The target was the Activator of Hsp90 ATPase homologue 1/2-like C-terminal domain-containing protein.

Target sequence: MNTADFTTTILVSQSPEEVFNAVTNVRGWWSEEIEGNTAAQNDQFDYHYEDVHRCKIELIEVIPNQKVVWLVKENYFNFTEDKTEWTGTKPTFEITAKDGKTELRFTHFGLTSEYECFEICRGAWTNYIQNSLKKLIETGKGEPNATGKPQTENEKRLSKS

Starting minibinder: QSERERETREILEDFVRKEREEGLSAEERREFFQSQFPDIPPDSPRFNMLRFIFNNMANAKASGNEEGAEAFFQLFLRALQ

The two are predicted to dock like this:
């Protein structure tokens, strides 16, 4: 039985600096409604997805162009019996130059198949990292969770596609 | 079984179309889901879980991530049973 932490990796042609800048631009790939600061060590931010998921994250380690470690300070899922899942876990971004390309390895230390949310959470992380963040790195435009109504924001996103 | 799968796929496609054409608020997405699955008690953990899976499935499909959308779709069908 494998209880390893969730991990996924992307390989891009952009520089480590470009990857790092995208990772710390969390509003560009995870959610437009992030509140707080997302780029420097000791920054803290709040994430929410409707009434389903809320969390507070602190950036506890930032090594420019190489590594970003988040600490989940608080977490709430409205569908789990254990409301403290994710708390104390560490979504971690590691950036490595590799044969003329850049590898980004995302590992959510502590997120294992023992968690109630695991299948949903690994699917969501896979989509955000493999699709949204990769698009942000490669094209300058990701697919973060949209700001709730206004219609205008959705129309702008749809017309750019 | 196959009918449930077909019906669920139609609901997903309608939702993605509405989101694209109108842009939906969080409350409107919730109301859409509730209208399509009225036998699931609102605000129950099951309702919340299924809605979360459904929304992730729809987001993946809207962004062109067909592989991710299908993975969420299969998870949704399993959880719906």
């Amino acid at each position: 039985m494998n209880t390893a932490d969730f991990t996924t990796t992307i390989l891009v042609s952009q520089s480590p600096e470009e990857v790092f800048n995208a990772v710390t631009n969390v509003r560009g790939w995870w959610s437009e409604e992030i509140e707080g600061n997302t780029a420097a060590q000791n920054d803290q931010f709040d994430y929410h997805y409707e009434d389903v998921h809320r969390c507070k994250i602190e950036l506890i380690e930032v090594i420019p162009n190489q590594k970003v470690v988040w600490l989940v300070k608080e977490n709430y899922f409205n569908f789990t019996e254990d409301k403290t899942e994710w708390t104390g876990t560490k979504p971690t971004f590691e950036i490595t130059a590799k044969d003329g390309k850049t590898e980004l390895r995302f590992t959510h230390f502590g997120l294992t198949s023992e968690y109630e949310c695991f299948e949903i959470c690994r699917g969501a992380w896979t989509n955000y990292i493999q699709n949204s963040l990769k698009k942000l790195i490669e094209t300058g435009k990701g697919e973060p969770n949209a700001t709730g109504k206004p219609q205008t924001e959705n129309e702008k996103r749809l017309s750019k596609s | 079984q196959s009918e449930r799968e077909r019906e669920t796929r139609e609901i997903l496609e309608d939702f993605v179309r509405k989101e694209r054409e109108e842009g939906l608020s969080a409350e409107e997405r919730r109301e859409f889901f509730q209208s399509q699955f009225p036998d699931i008690p609102p605000d129950s953990p099951r309702f919340n879980m299924l809605r979360f899976i459904f929304n992730n499935m729809a987001n993946a499909k809207a962004s062109g991530n067909e592989e991710g959308a299908e993975a969420f779709f299969q998870l949704f069908l399993r959880a719906l049973q």

All structures and changes in binding described here were predicted, not measured.

## Round 1: Position 72

In predicted binding, changing the binder's F to Y at position 72 was a large step backward from the starting baseline. F72 had rested against target I120, G123 and A124. Tyrosine made hydrogen bonds to the backbone of I120 and A124, but these perhaps failed to repay the cost of burying its hydroxyl.

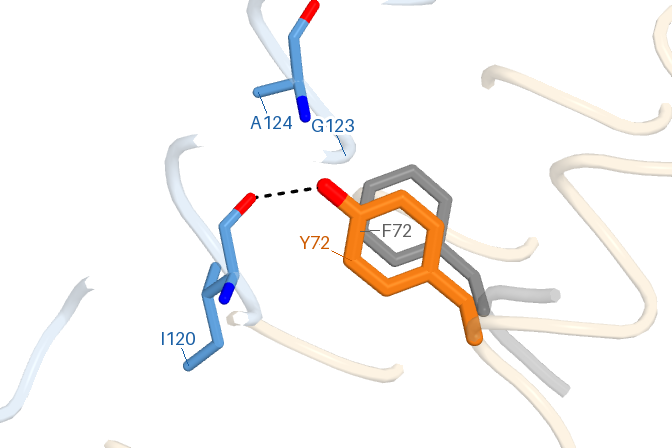
F to Y at position 72, with the old side chain gray, the new one orange, and target I120, G123 and A124 blue. Throughout, dashed lines are the polar contacts of just the one model drawn; the discussion ignores those that don't recur across predictions.

## Round 2: Position 53

After I to K at position 53, the complex was predicted to form far less readily. Binder I53 had touched target I120, whereas the variant could not be placed reliably. A charge probably suited this nonpolar spot poorly.

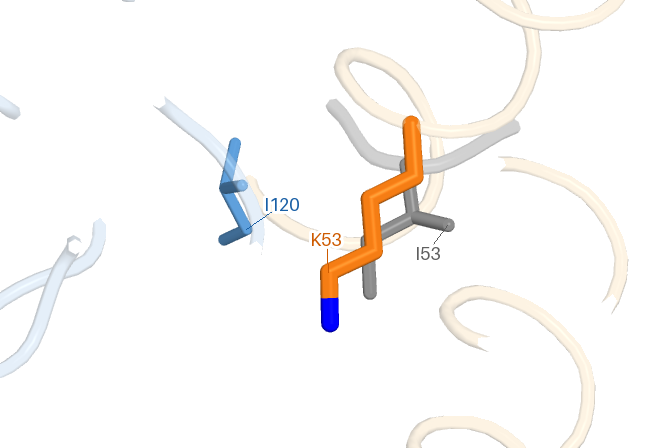
I to K at position 53, beside target I120.

## Round 3: Positions 27 and 45

With E to D at position 27 and P to L at position 45, predicted binding improved, and both entered the baseline. Proline had only grazed target F79, while leucine lay across F79, T80 and E81. Position 27 made no lasting contact either way, and binder N55 eased away from target Y49. Leucine's reach was the likelier cause, though it was not tested alone.

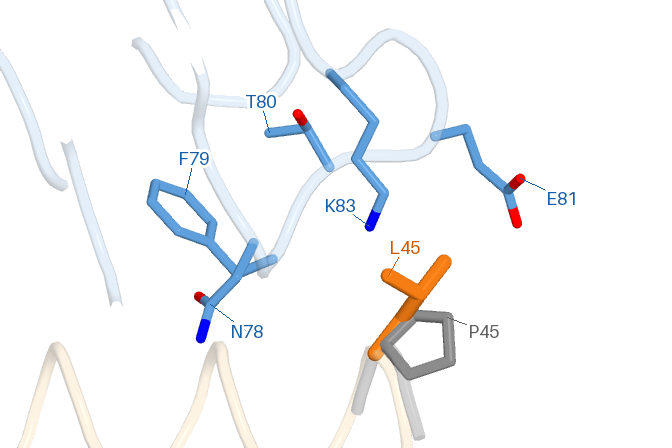
P to L at position 45, with target F79, T80 and E81.

## Round 4: Positions 26, 49 and 72

After A to K at position 26, M to A at position 49 and F to V at position 72, the modelled interface was plausibly as stable as before, and the baseline stayed. Position 26 traded contact with target E50 for a like-charged neighbor, target K149. Binder A49 kept target F79 and added N78, while V72 met target I120 instead of G123 and A124. The binder also sat differently, which obscured the individual effects.

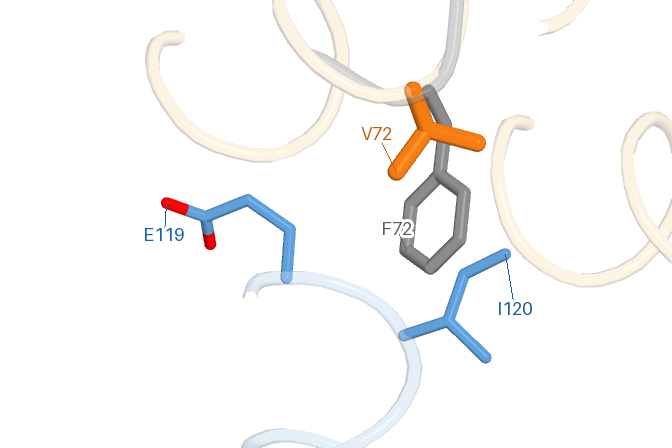
F to V at position 72 near target E119 and I120, with the old binder overlaid on the new pose.

## Round 5: Position 48

For predicted binding, N to L at position 48 was a major setback from the baseline. Binder N48 had nestled against target N78 and F79, hydrogen-bonding to the N78 backbone. Leucine's side chain cannot make that bond, which may explain why the variant found no dependable placement.

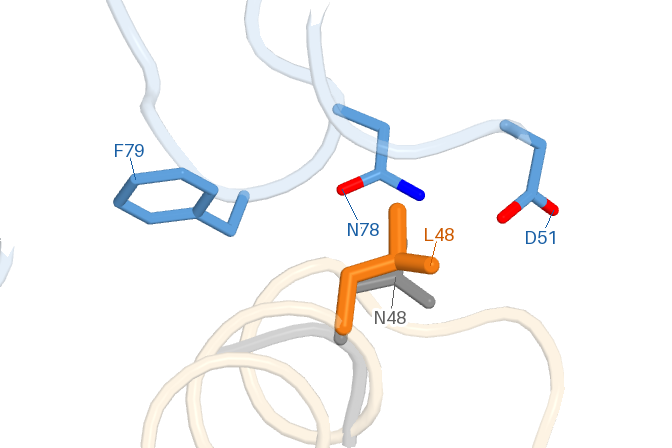
N to L at position 48, overlaid on the earlier pose, with target N78 and F79.

## Round 6: Positions 55 and 75

Once the binder underwent N to D at position 55 and L to K at position 75, the complex was expected to form much less readily. D55 turned a faint contact with target Y49 into a hydrogen bond, but lay near the negative target E50. K75 gave up most of leucine's contact with target E119 and I120. Repulsion, lost packing or both could have been responsible.

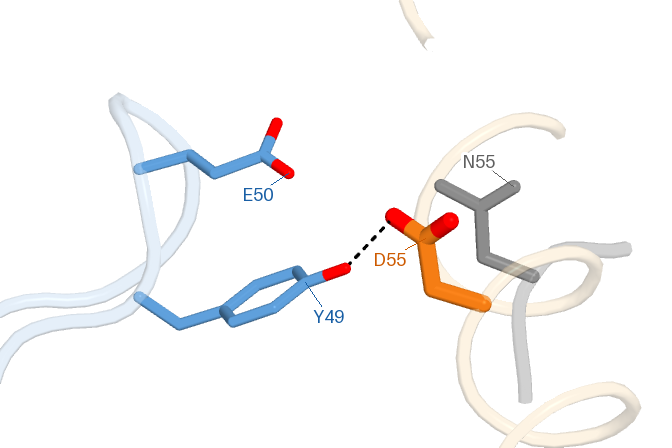
N to D at position 55, with target Y49 and E50.

## Round 7: Position 51

With R to Y at position 51, computed binding improved, giving a new baseline. Arginine had formed salt bridges with target E50 and D51; tyrosine hydrogen-bonded to E50 and leaned on E50 and V52. Binder N55 also regained target Y49, and binder N65 settled against target N131. A ring with a polar tip apparently suited this partly nonpolar patch better than a charge.

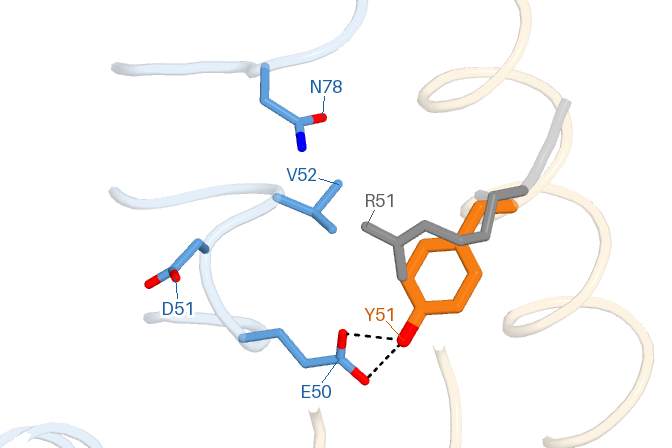
R to Y at position 51, with target E50, D51 and V52.

## Round 8: Positions 22, 26 and 52

After E to L at position 22, A to W at position 26 and F to Y at position 52, the modelled interface was plausibly far less stable. L22 lost a glancing contact with target K149, and W26 reached target P150 as well as E50. Y52 kept phenylalanine's target neighbors, Y49, V52, F79 and I120. Burying a hydroxyl among them may have been costly, but the contacts singled out no cause.

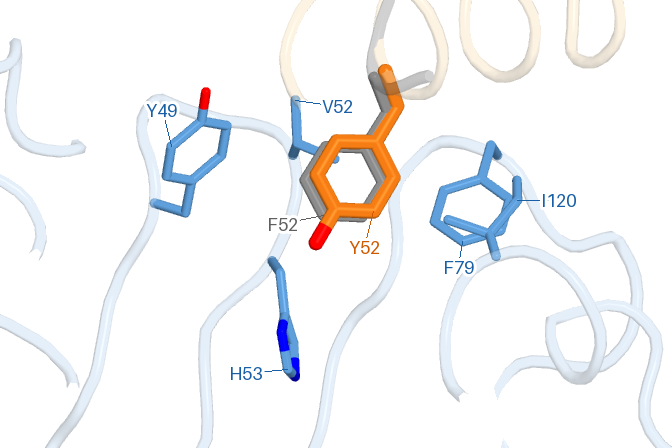
F to Y at position 52, among target Y49, V52, F79 and I120.

## Round 9: Positions 45, 51 and 65

In terms of predicted binding, L to N at position 45, Y to M at position 51 and N to G at position 65 fell far behind the baseline. N45 still touched target F79 and formed hydrogen bonds to E81 and K83. However, M51 let go of target E50 and V52, G65 left target N127 and N131, and binder S63 lost its bond to N131. The losses presumably outweighed the new bonds.

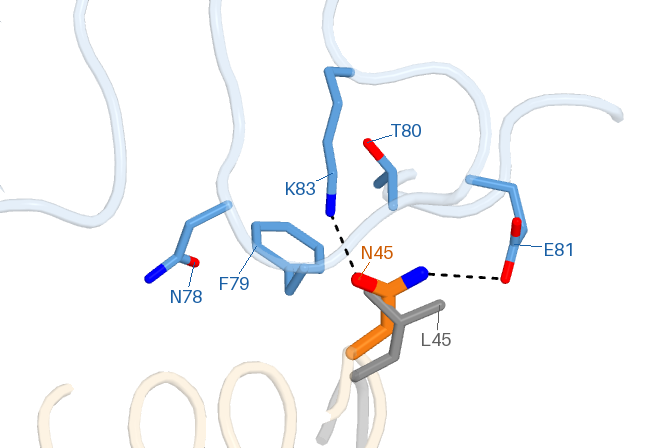
L to N at position 45, with target F79, E81 and K83.

## Round 10: Position 56

Given N to D at position 56, the binder was predicted to form its complex far less readily. Both residues merely brushed target I120 and A124, so direct contacts explained little. A charge may have been unwelcome beside that nonpolar surface. Elsewhere, binder M49 left target F79, and binder R29 approached the like-charged target K149.

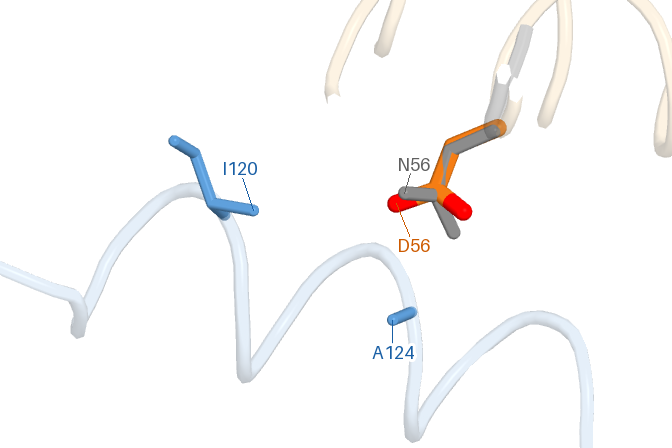
N to D at position 56, near target I120 and A124.

## Round 11: Positions 45 and 52

With L to P at position 45 and F to M at position 52, predicted binding weakened sharply, and no trustworthy arrangement emerged. Binder L45 and F52 had both touched target F79. Removing leucine's reach and the aromatic ring together probably left that region poorly covered.

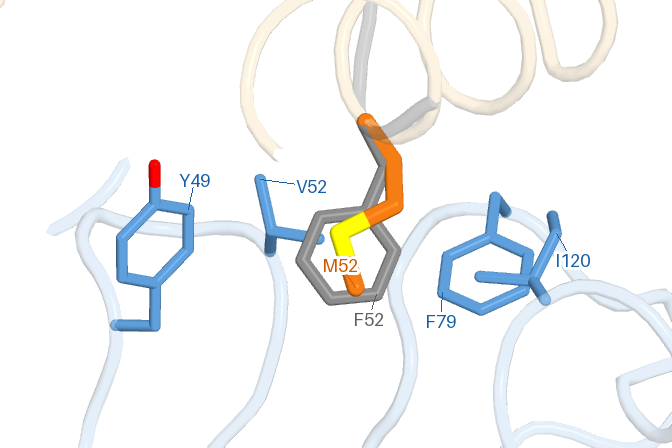
F to M at position 52, with target Y49, V52, F79 and I120.

## Round 12: Positions 59 and 65

The computed interface after N to H at position 59 and N to R at position 65 was plausibly less stable. Position 59 remained marginal. R65 still touched target N131 but lacked asparagine's hydrogen bond to N127, while binder S63 exchanged its bonds with target N131 and K135 for one with E143. The larger side chains may have disturbed this polar network.

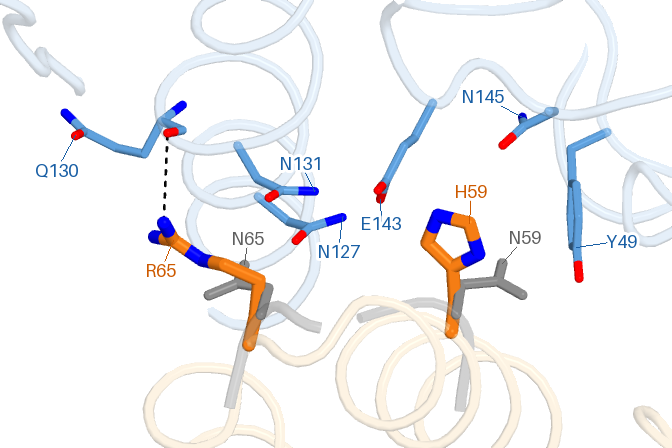
N to R at position 65 and N to H at position 59, with target N127, N131 and E143.

## Round 13: Positions 48 and 53

For expected binding, N to V at position 48 with I to V at position 53 was a long step backward, and the binder's placement became uncertain. V48 could not reproduce asparagine's bond to target N78, and V53 offered less surface to target I120. The first explanation would fit round 5, although neither change was isolated.

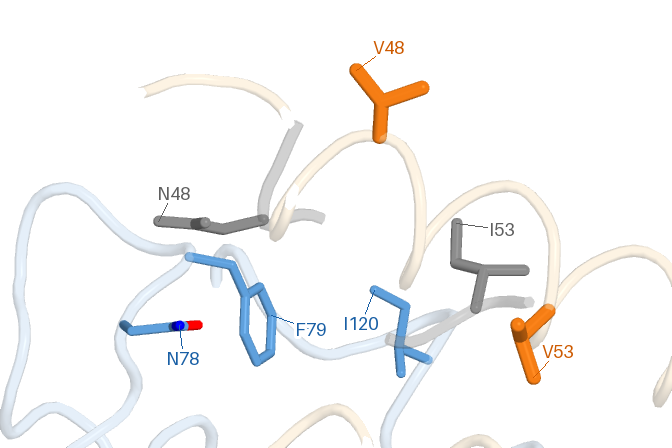
N to V at position 48 and I to V at position 53, overlaid on the earlier pose, with target N78, F79 and I120.

## Round 14: Positions 49, 55 and 79

When the binder underwent M to A at position 49, N to L at position 55 and A to M at position 79, the complex was predicted to form more readily. All three joined the baseline. A49 preserved contact with target F79, and position 79 stayed clear of the target. L55 lay against target Y49 and E50, where asparagine had engaged only Y49, making it a likely but unproven source of the gain.

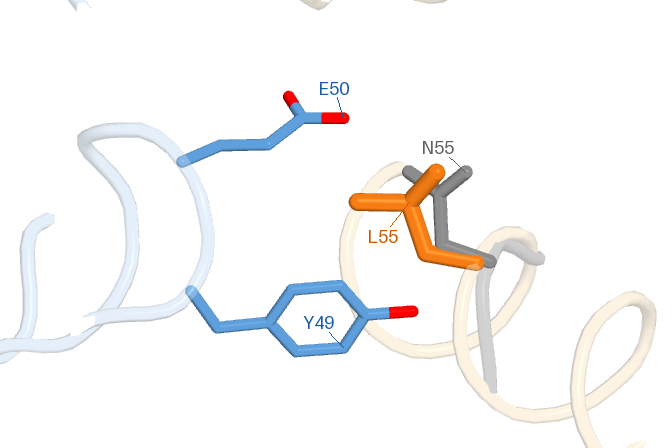
N to L at position 55, with target Y49 and E50.

## Round 15: Position 55

With L to F at position 55, predicted binding weakened. The ring kept target Y49 but exchanged E50 for N145, and binder N59 gained a hydrogen bond to target Y128. Leucine's smaller, branched shape seemingly fitted better.

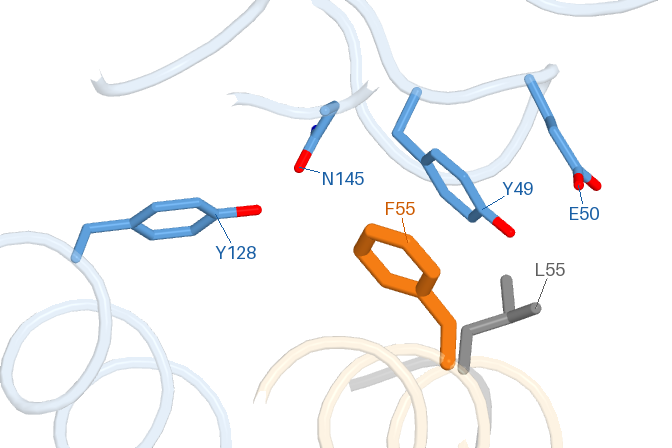
L to F at position 55, with target Y49, E50, Y128 and N145.

## The resulting design

The best design came from round 14 and carried the changes of rounds 3, 7 and 14. It was predicted to bind far better than the start, through a confidently modelled interface.

Final sequence: QSERERETREILEDFVRKEREEGLSADERREFFQSQFPDIPPDSLRFNALYFIFLNMANAKASGNEEGAEAFFQLFLRMLQ

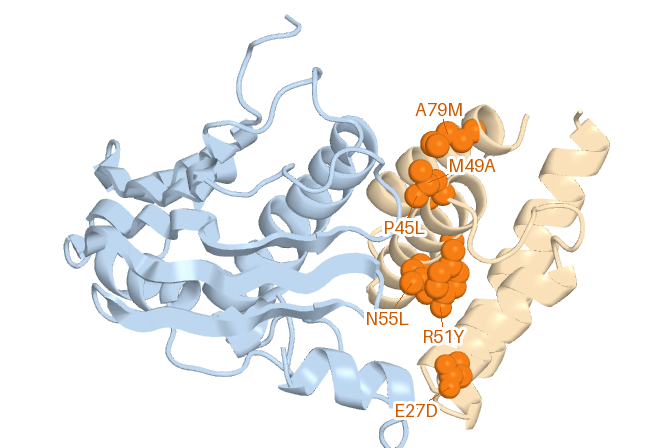
The final complex, with the target pale blue, the binder pale orange, and side chains that differ from the start as orange spheres.

The predictions favored a binder with a nonpolar center: F52 among target Y49, V52, F79 and I120, supported by I53, F72 and L75 along the target helix from E119 to A124. Around it, they favored leucine at 45 over the target's F79 loop, tyrosine at 51 against target E50 and V52, and leucine at 55 beside target Y49. Of these three, only the tyrosine was introduced alone. Alanine appeared sufficient at 49.

Short polar side chains were favored where the target offered hydrogen bonds: binder N48 for the N78 backbone, and binder S63 and N65 for target N127, N131 and K135. Single changes argued against lysine at 53, aspartate at 56, leucine at 48, phenylalanine at 55 and tyrosine at 72. Combined changes cast doubt on replacing F52 or putting charges at 55 and 75. A new hydrogen bond was no guarantee of better predicted binding, since several weaker variants gained one.